Client: A tryptophan sits in a loop amid the otherwise helical site on my target, an HTH arsR-type domain-containing protein from Mesorhizobium. What does a nanobody need to fit around it?

The target is: MDARVIKALACESRLKILDFLNWPELYFADVPNARQTGLTNKLICGRLGITQESVSLHMRWLTEARLVSATKVGTRVFYKRNEAGIDEAINSLCEILQKQP

The starting nanobody is: EVQLVESGGGLVQPGGSLRLSCAASGFTSRIGPMAWYRQAPGKGRELVAGMSRAGYTVYADSVKGRFTISRDNAKNTLYLQMNSLRPEDTAVYYCAAARYDPRDSGTLEDYWGQGTLVTVSS

Modelled complex:
Amino acid sequence: MDARVIKALACESRLKILDFLNWPELYFADVPNARQTGLTNKLICGRLGITQESVSLHMRWLTEARLVSATKVGTRVFYKRNEAGIDEAINSLCEILQKQP
Amino acid sequence: EVQLVESGGGLVQPGGSLRLSCAASGFTSRIGPMAWYRQAPGKGRELVAGMSRAGYTVYADSVKGRFTISRDNAKNTLYLQMNSLRPEDTAVYYCAAARYDPRDSGTLEDYWGQGTLVTVSS
Repeated sequence: MDARVIKALACESRLKILDFLNWPELYFADVPNARQTGLTNKLICGRLGITQESVSLHMRWLTEARLVSATKVGTRVFYKRNEAGIDEAINSLCEILQKQP
Repeated sequence: EVQLVESGGGLVQPGGSLRLSCAASGFTSRIGPMAWYRQAPGKGRELVAGMSRAGYTVYADSVKGRFTISRDNAKNTLYLQMNSLRPEDTAVYYCAAARYDPRDSGTLEDYWGQGTLVTVSS
């Protein structure tokens, strides 16, 4: 188990950010195509009510743990779930706990 | 599949209260987030309040402080407590749920109820 994954998940703000990415249609209903496009720092900042600098640090934790991917389009960065990284994290946890995924 | 049935709508005076219920049945383990939408005559459908599977909530600005969403997981029922009702809250209220499949991440399908009418008038 990569300790980065465990540390990344041990924060309520980061768990909320992951849930934003799970259900963008719920949290960002007024933003067209949020699931397809991904979320920006500004959108996450607005929903959490914290500074953009704080969100940037949270996103660094999540991307370094490979739970979130960042895609640069022009000058903007869009965040989405990293499905491969999440699958890897789940499999590692299941191995440690001797539980099938 | 999942079936959603709303109840609790009706006629109420301004300042009054109503509690809407949405009973979910069928394969309820496949329910992700749930939400209340409303559609006033001549307007588009708008999100009123939602609750994620993890229990996080979201509210439209127009209802914050007046409406409270909650869920009884044992009964698979979503509630909307509507207080301090205004004529502008008059609409058909719909319960909606997103499909959740832990093996199919990123897939989203909606389930909708038939709606319950709320009328706020003197």

Consultant: That tryptophan is target W23, which meets binder P33 and A98. Nearby, the binder's CDR2 faces target E12, K16, D19, L26 and Y27. Numbering runs sequentially along each chain, not by an antibody scheme. All structures, and all gains or losses in binding, are computed rather than measured.

Client: What about G32Y+G106A? G32 in CDR1 has no lasting target contact, and G106 in CDR3 grazes target R35.

Consultant: The pair is predicted to be deleterious. Neither new side chain settles against the target, the pose shifts, and binder Y56 loses its hydrogen bond to target E12. Either glycine may supply useful flexibility.

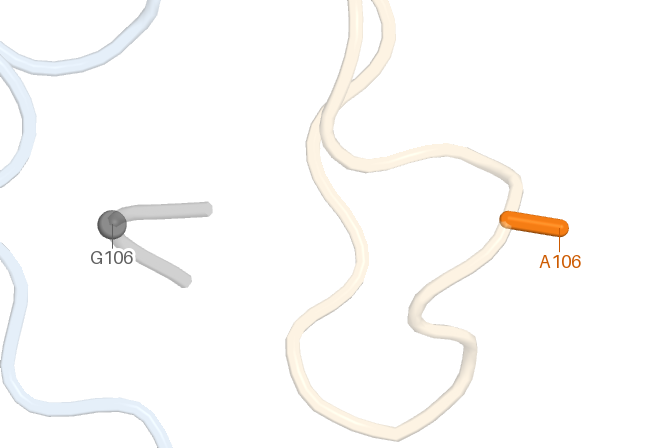
G106A, with the old binder laid onto the new pose, the old residue gray and the new orange; target residues, otherwise blue, are too distant to draw. In every panel, a dashed line is a polar contact in that particular model; some don't hold up in repeat predictions, and the text doesn't count them.

Client: And S52E? This CDR2 serine hydrogen-bonds to target D19 and Y27.

Consultant: The prediction is deleterious. Glutamate rests against target W23 but makes neither bond, and its negative charge lies near D19, which probably repels it.

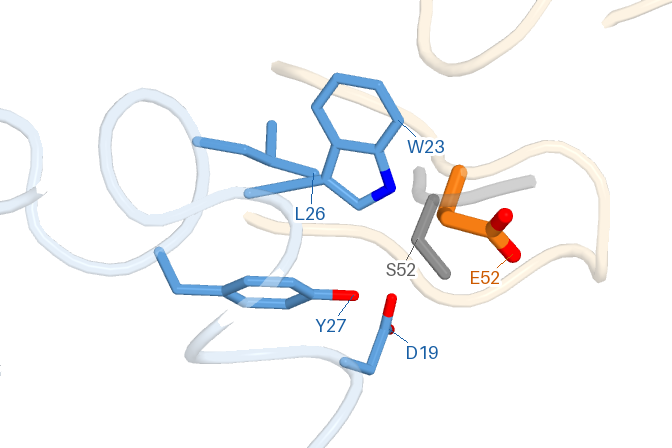
S52E with target D19, W23, L26 and Y27.

Client: How does R103Y+L108W fare? In CDR3, R103 brushes target P101, and L108 brushes target W23.

Consultant: It is predicted to be neutral. Y103 finds no steady partner, while W108 lies against target W23 and E25. Binder S52 and Y56 lose their contacts with target Y27, perhaps cancelling that gain.

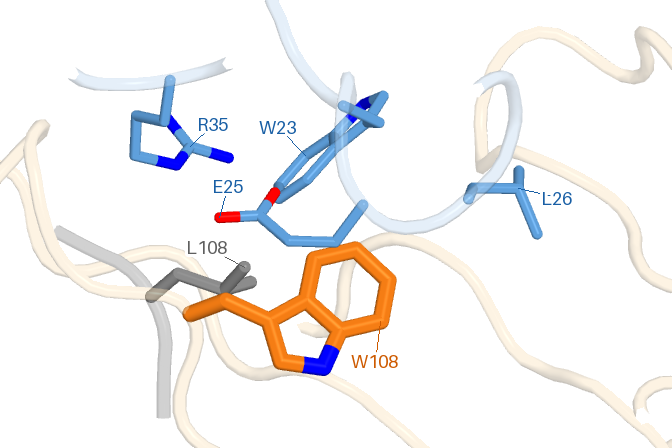
L108W with target W23, E25, L26 and R35.

Client: What of S105Y, where the CDR3 serine just reaches target R81?

Consultant: Predicted binding stays about level. Tyrosine hydrogen-bonds to target R81 and E83 and leans on R81, but such bonds may only replace those made with water.

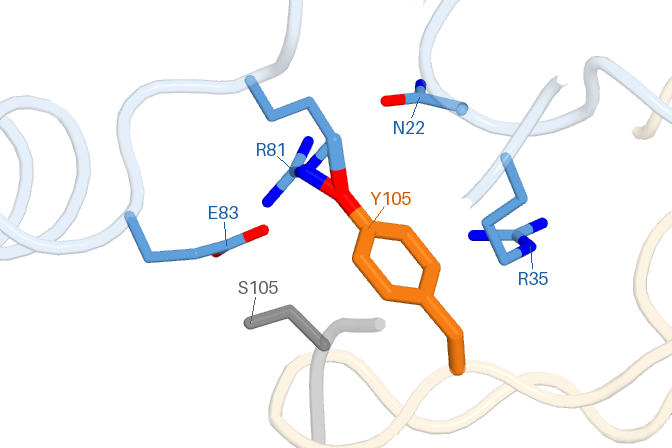
S105Y with target N22, R35, R81 and E83, the old binder laid onto the new pose.

Client: Y56 in CDR2 hydrogen-bonds to target E12 and nestles against E12, K16, D19 and Y27. What does Y56L do?

Consultant: It is predicted to be deleterious. Leucine keeps only the K16 and Y27 contacts, suggesting that a smaller, branched side chain covers this helix less well than a ring.

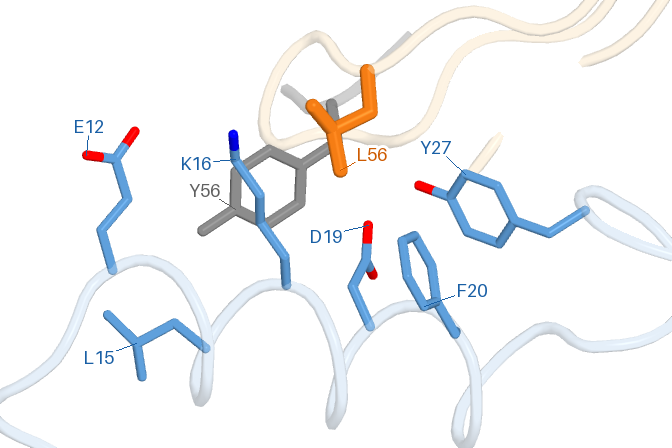
Y56L with target E12, K16, D19 and Y27 among its neighbours.

Client: And Y56F, removing just the hydroxyl that bonds to target E12?

Consultant: That is predicted to be beneficial, giving the best design so far. Phenylalanine lies across target L15, K16 and D19, and binder V58 gains contact with target Y27. The E12 bond appears dispensable: without a hydroxyl to satisfy, the ring may settle better on leucine and the carbon stems of the charged residues.

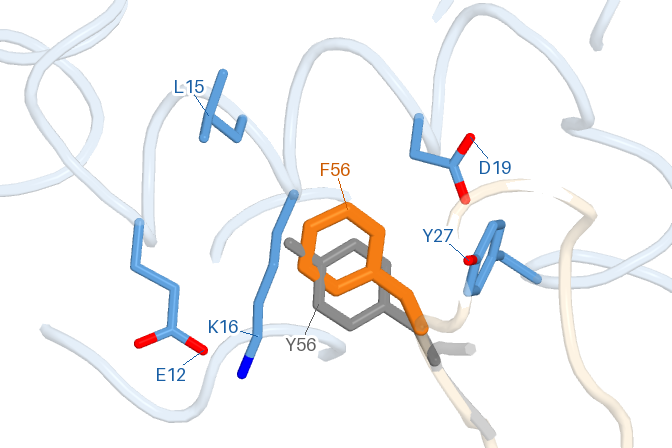
Y56F with target E12, L15, K16, D19 and Y27.

Client: Keeping Y56F, what about S105Q? The serine now skims target R35.

Consultant: A neutral result is predicted. Glutamine meets target W23 and hydrogen-bonds to R35, but immobilizing a flexible side chain may cost as much as it earns.

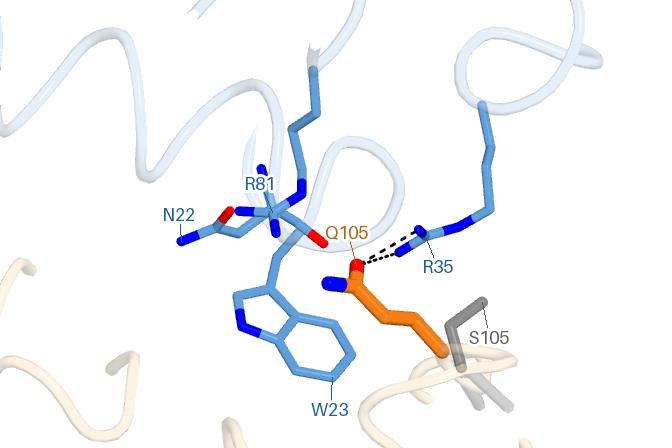
S105Q with target N22, W23, R35 and R81.

Client: And T57I, at a CDR2 threonine in faint contact with target Y27?

Consultant: This mutation is predicted to be deleterious. Isoleucine has no stable target contact, and the contacts alone don't explain the loss.

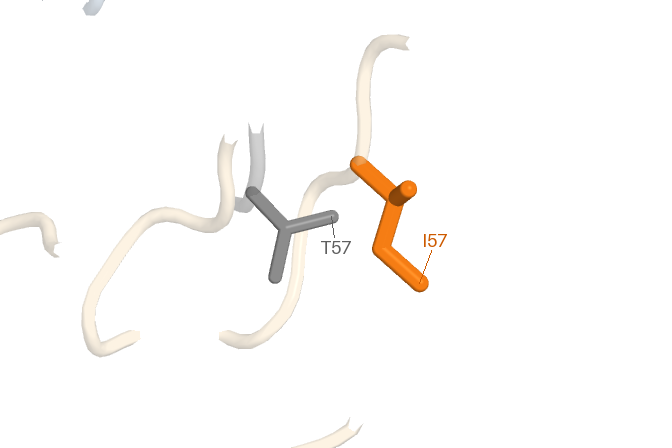
T57I, with no target residue near enough to draw.

Client: What happens with G32A+G50D? G32 grazes target W23, and G50 in CDR2 grazes target L26.

Consultant: The variant is predicted to be strongly deleterious, and no reliable bound arrangement emerges. Aspartate may force bulk and charge against the hydrophobic L26, though G32A could contribute too.

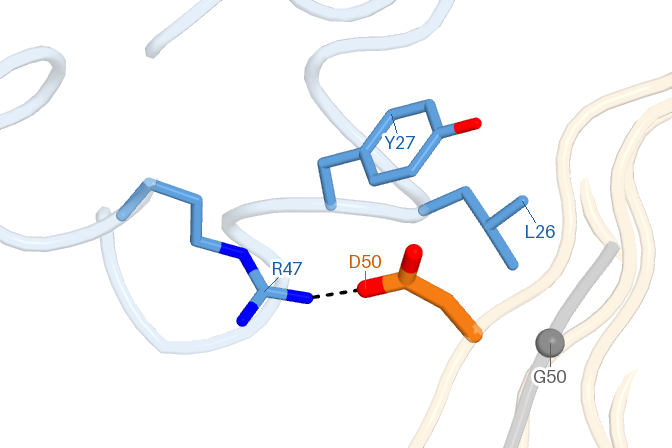
G50D with target L26, Y27 and R47.

Client: How about V58M+G106I? V58 in CDR2 rests on target L26 and Y27, while G106 skirts target W23, E25 and R35.

Consultant: Together they are predicted to be neutral. Methionine keeps valine's partners, and isoleucine stays at the margin. Binder L47 gains contact with target L26, and binder P102 with target N22 and W23, without evident benefit.

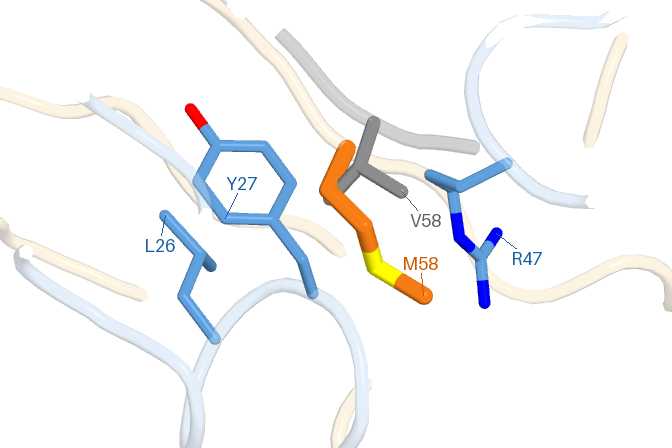
V58M with target L26, Y27 and R47.

Client: Does S105N matter, given the serine's slight contact with target R35?

Consultant: It is predicted to be neutral, although asparagine sits against target W23. Tyrosine, glutamine and asparagine all fare like serine, so this position seems tolerant.

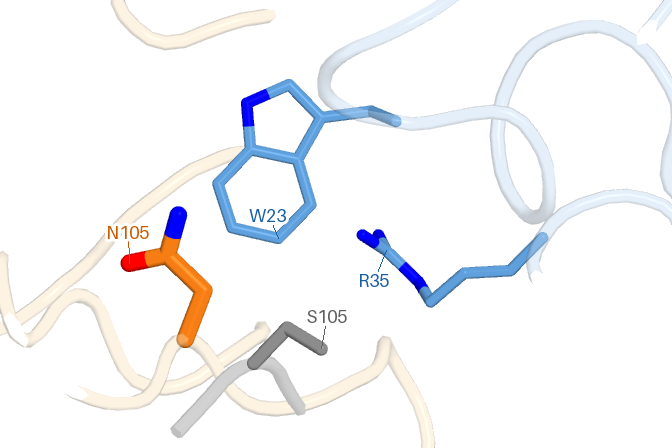
S105N with target W23 and R35.

Client: And Y59D? This CDR2 tyrosine only brushes target R47.

Consultant: Expected binding is essentially unchanged. Aspartate also scarcely reaches R47, so the opposite charges probably stay too loosely associated to help.

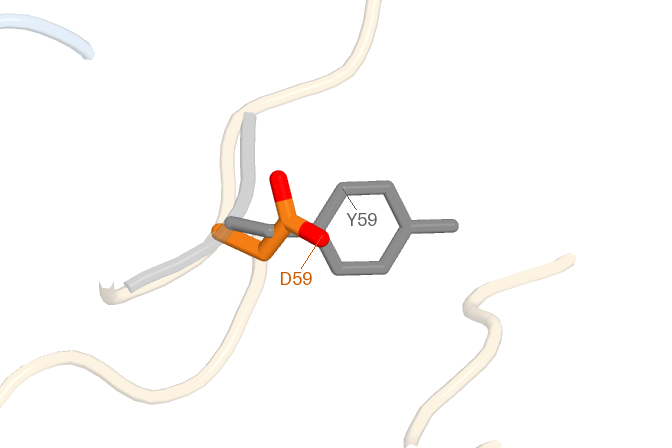
Y59D, with no target residue close enough to show.

Client: What about T57S+T107V? T57 lightly touches target Y27, and T107 in CDR3 has no steady partner.

Consultant: The pair is predicted to be beneficial and joins Y56F in the best design so far. S57 makes a backbone hydrogen bond with target K16, while V107 remains unengaged. The pose shifts: binder P33 meets target Y27, binder A35 meets target L26, and binder Y37 hydrogen-bonds to the L26 backbone. In exchange, S52 and F56 loosen from target D19, and V58 from L26. The new seating may explain the gain, but neither mutation can be credited alone.

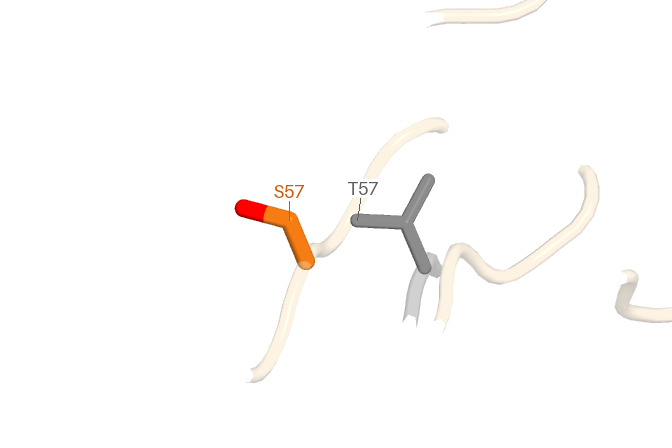
T57S, with no target residue within drawing range.

Client: On that background, what does S52V+D110N do? S52 now grazes target D19 and Y27, and D110 in CDR3 grazes target E25.

Consultant: The predicted effect is neutral. Valine presses on D19 and Y27, while asparagine bonds to the E25 backbone and contacts target E25 and L26. Removing a negative charge near E25 could help, but binder L108 loses its hold on target W23, possibly offsetting that.

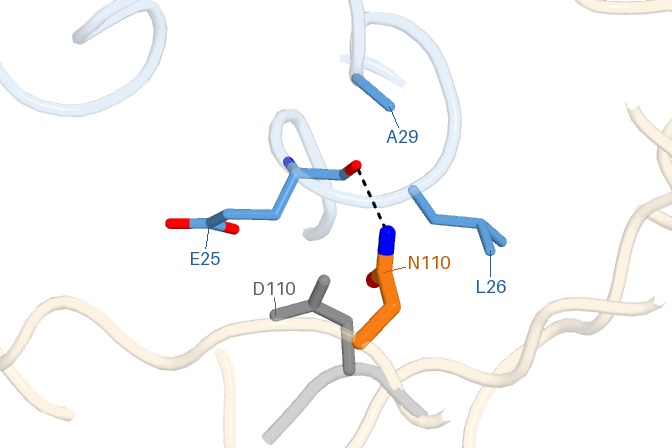
D110N with target E25, L26 and A29.

Client: And A97W, at a CDR3 alanine just touching target L26?

Consultant: It is predicted to be severely deleterious. Tryptophan finds no lasting target contact, and the pose shifts. Binder S52 and F56 regain target D19, but binder A35 and Y37 lose L26, and P33 loses target Y27. The large ring probably doesn't fit the previous arrangement.

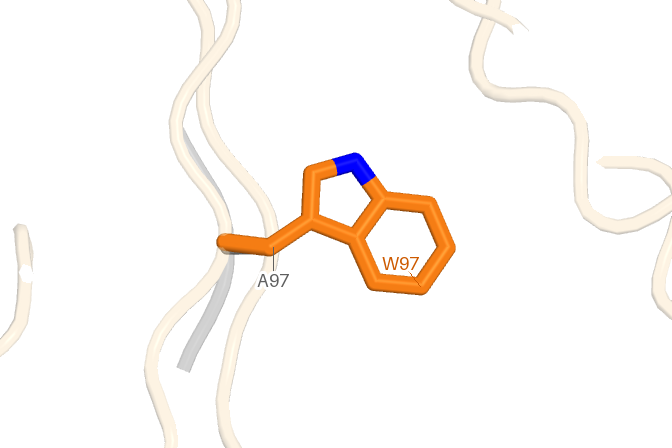
A97W, with the old binder laid onto the new pose and no target residue near enough to draw.

Client: What of E109F? This CDR3 glutamate has no consistent target contact.

Consultant: The mutation is predicted to be beneficial and is carried into the best design so far. Phenylalanine rests on target L26, and the pose moves. Binder S52 and F56 re-engage target D19, and F56 gains a backbone hydrogen bond with target Y27, while binder P33 leaves L26 and Y27, and A35 leaves L26. Covering leucine with a nonpolar ring plausibly helps, as may shedding a negative charge near an acidic surface.

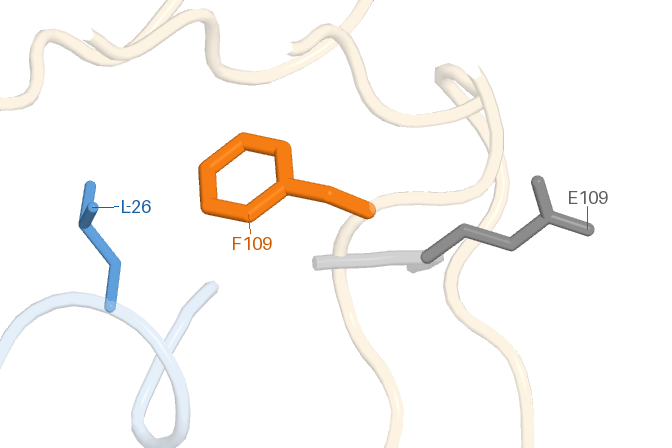
E109F with target L26.

Client: How does S52R+V58I compare? S52 hydrogen-bonds to target D19, and V58 lies against target L26 and Y27.

Consultant: A strongly deleterious effect is predicted, with no dependable model of the complex. Arginine could complement D19 in charge but is probably too long for this space. A contribution from V58I can't be excluded.

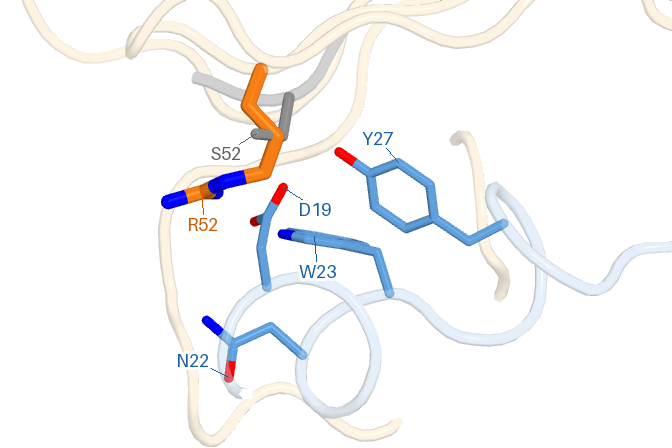
S52R with target D19, N22, W23 and Y27.

Client: And G106Q, where the glycine now skims target E25?

Consultant: That is predicted to be neutral. Glutamine hydrogen-bonds to the backbone of target N33, a peripheral contact that apparently adds little.

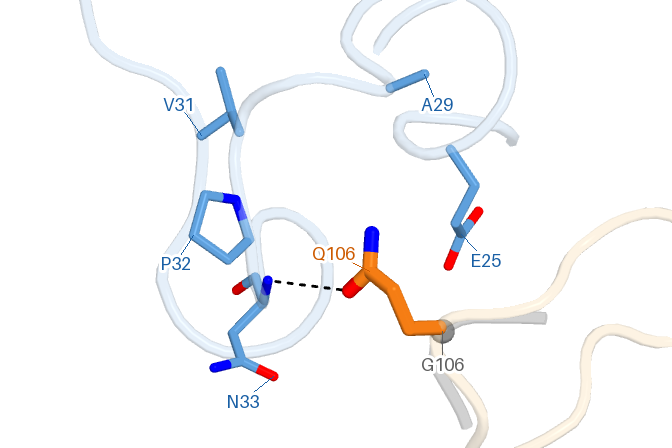
G106Q with target E25, A29, V31, P32 and N33.

Client: What about S52K alone, replacing the serine bonded to target D19?

Consultant: Lysine is predicted to be highly deleterious, and the binder cannot be placed with confidence. Since glutamate also fares poorly here, size probably matters more than the sign of the charge.

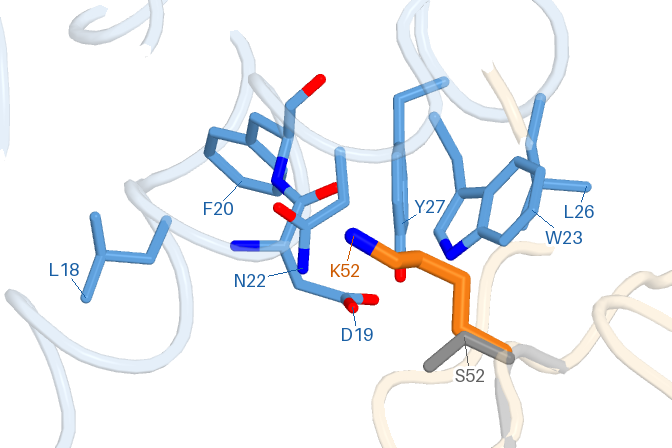
S52K laid onto the earlier design's pose, with target residues including D19, W23, L26 and Y27.

Client: Which design comes out best overall?

Consultant: Y56F+T57S+T107V+E109F, which is predicted to bind far better than the start, with a confidently modelled interface.

Its sequence is: EVQLVESGGGLVQPGGSLRLSCAASGFTSRIGPMAWYRQAPGKGRELVAGMSRAGFSVYADSVKGRFTISRDNAKNTLYLQMNSLRPEDTAVYYCAAARYDPRDSGVLFDYWGQGTLVTVSS

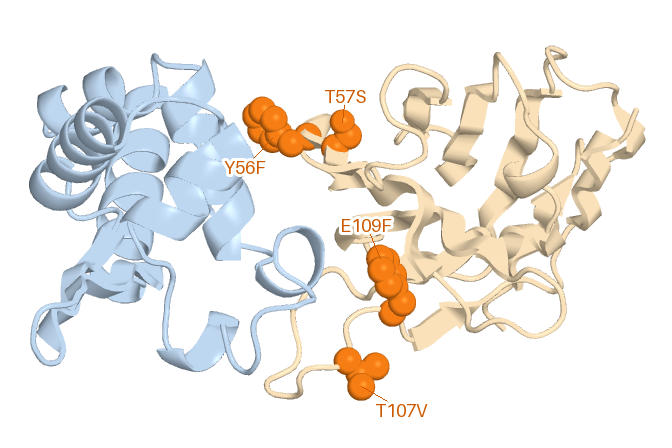
The final complex, with the target pale blue, the binder pale orange and the side chains that differ from the start as orange spheres.

Client: So what does this target want from a binder?

Consultant: The predictions favor nonpolar cover for target W23, L26 and Y27. Binder P33, P102 and L108 surround W23, while V58, L108 and F109 meet L26, and V58 also reaches Y27. At binder position 56 they favor phenylalanine over tyrosine or leucine, lying along target L15, K16 and D19. Position 52 should stay small, with serine able to bond to D19, and serine at 57 is favored together with valine at 107.

They argue against long charged side chains at 52, isoleucine at 57 and tryptophan at 97, and less certainly against aspartate at 50 or replacing G32. Extra hydrogen bonds from 105 or 106 bring no predicted advantage.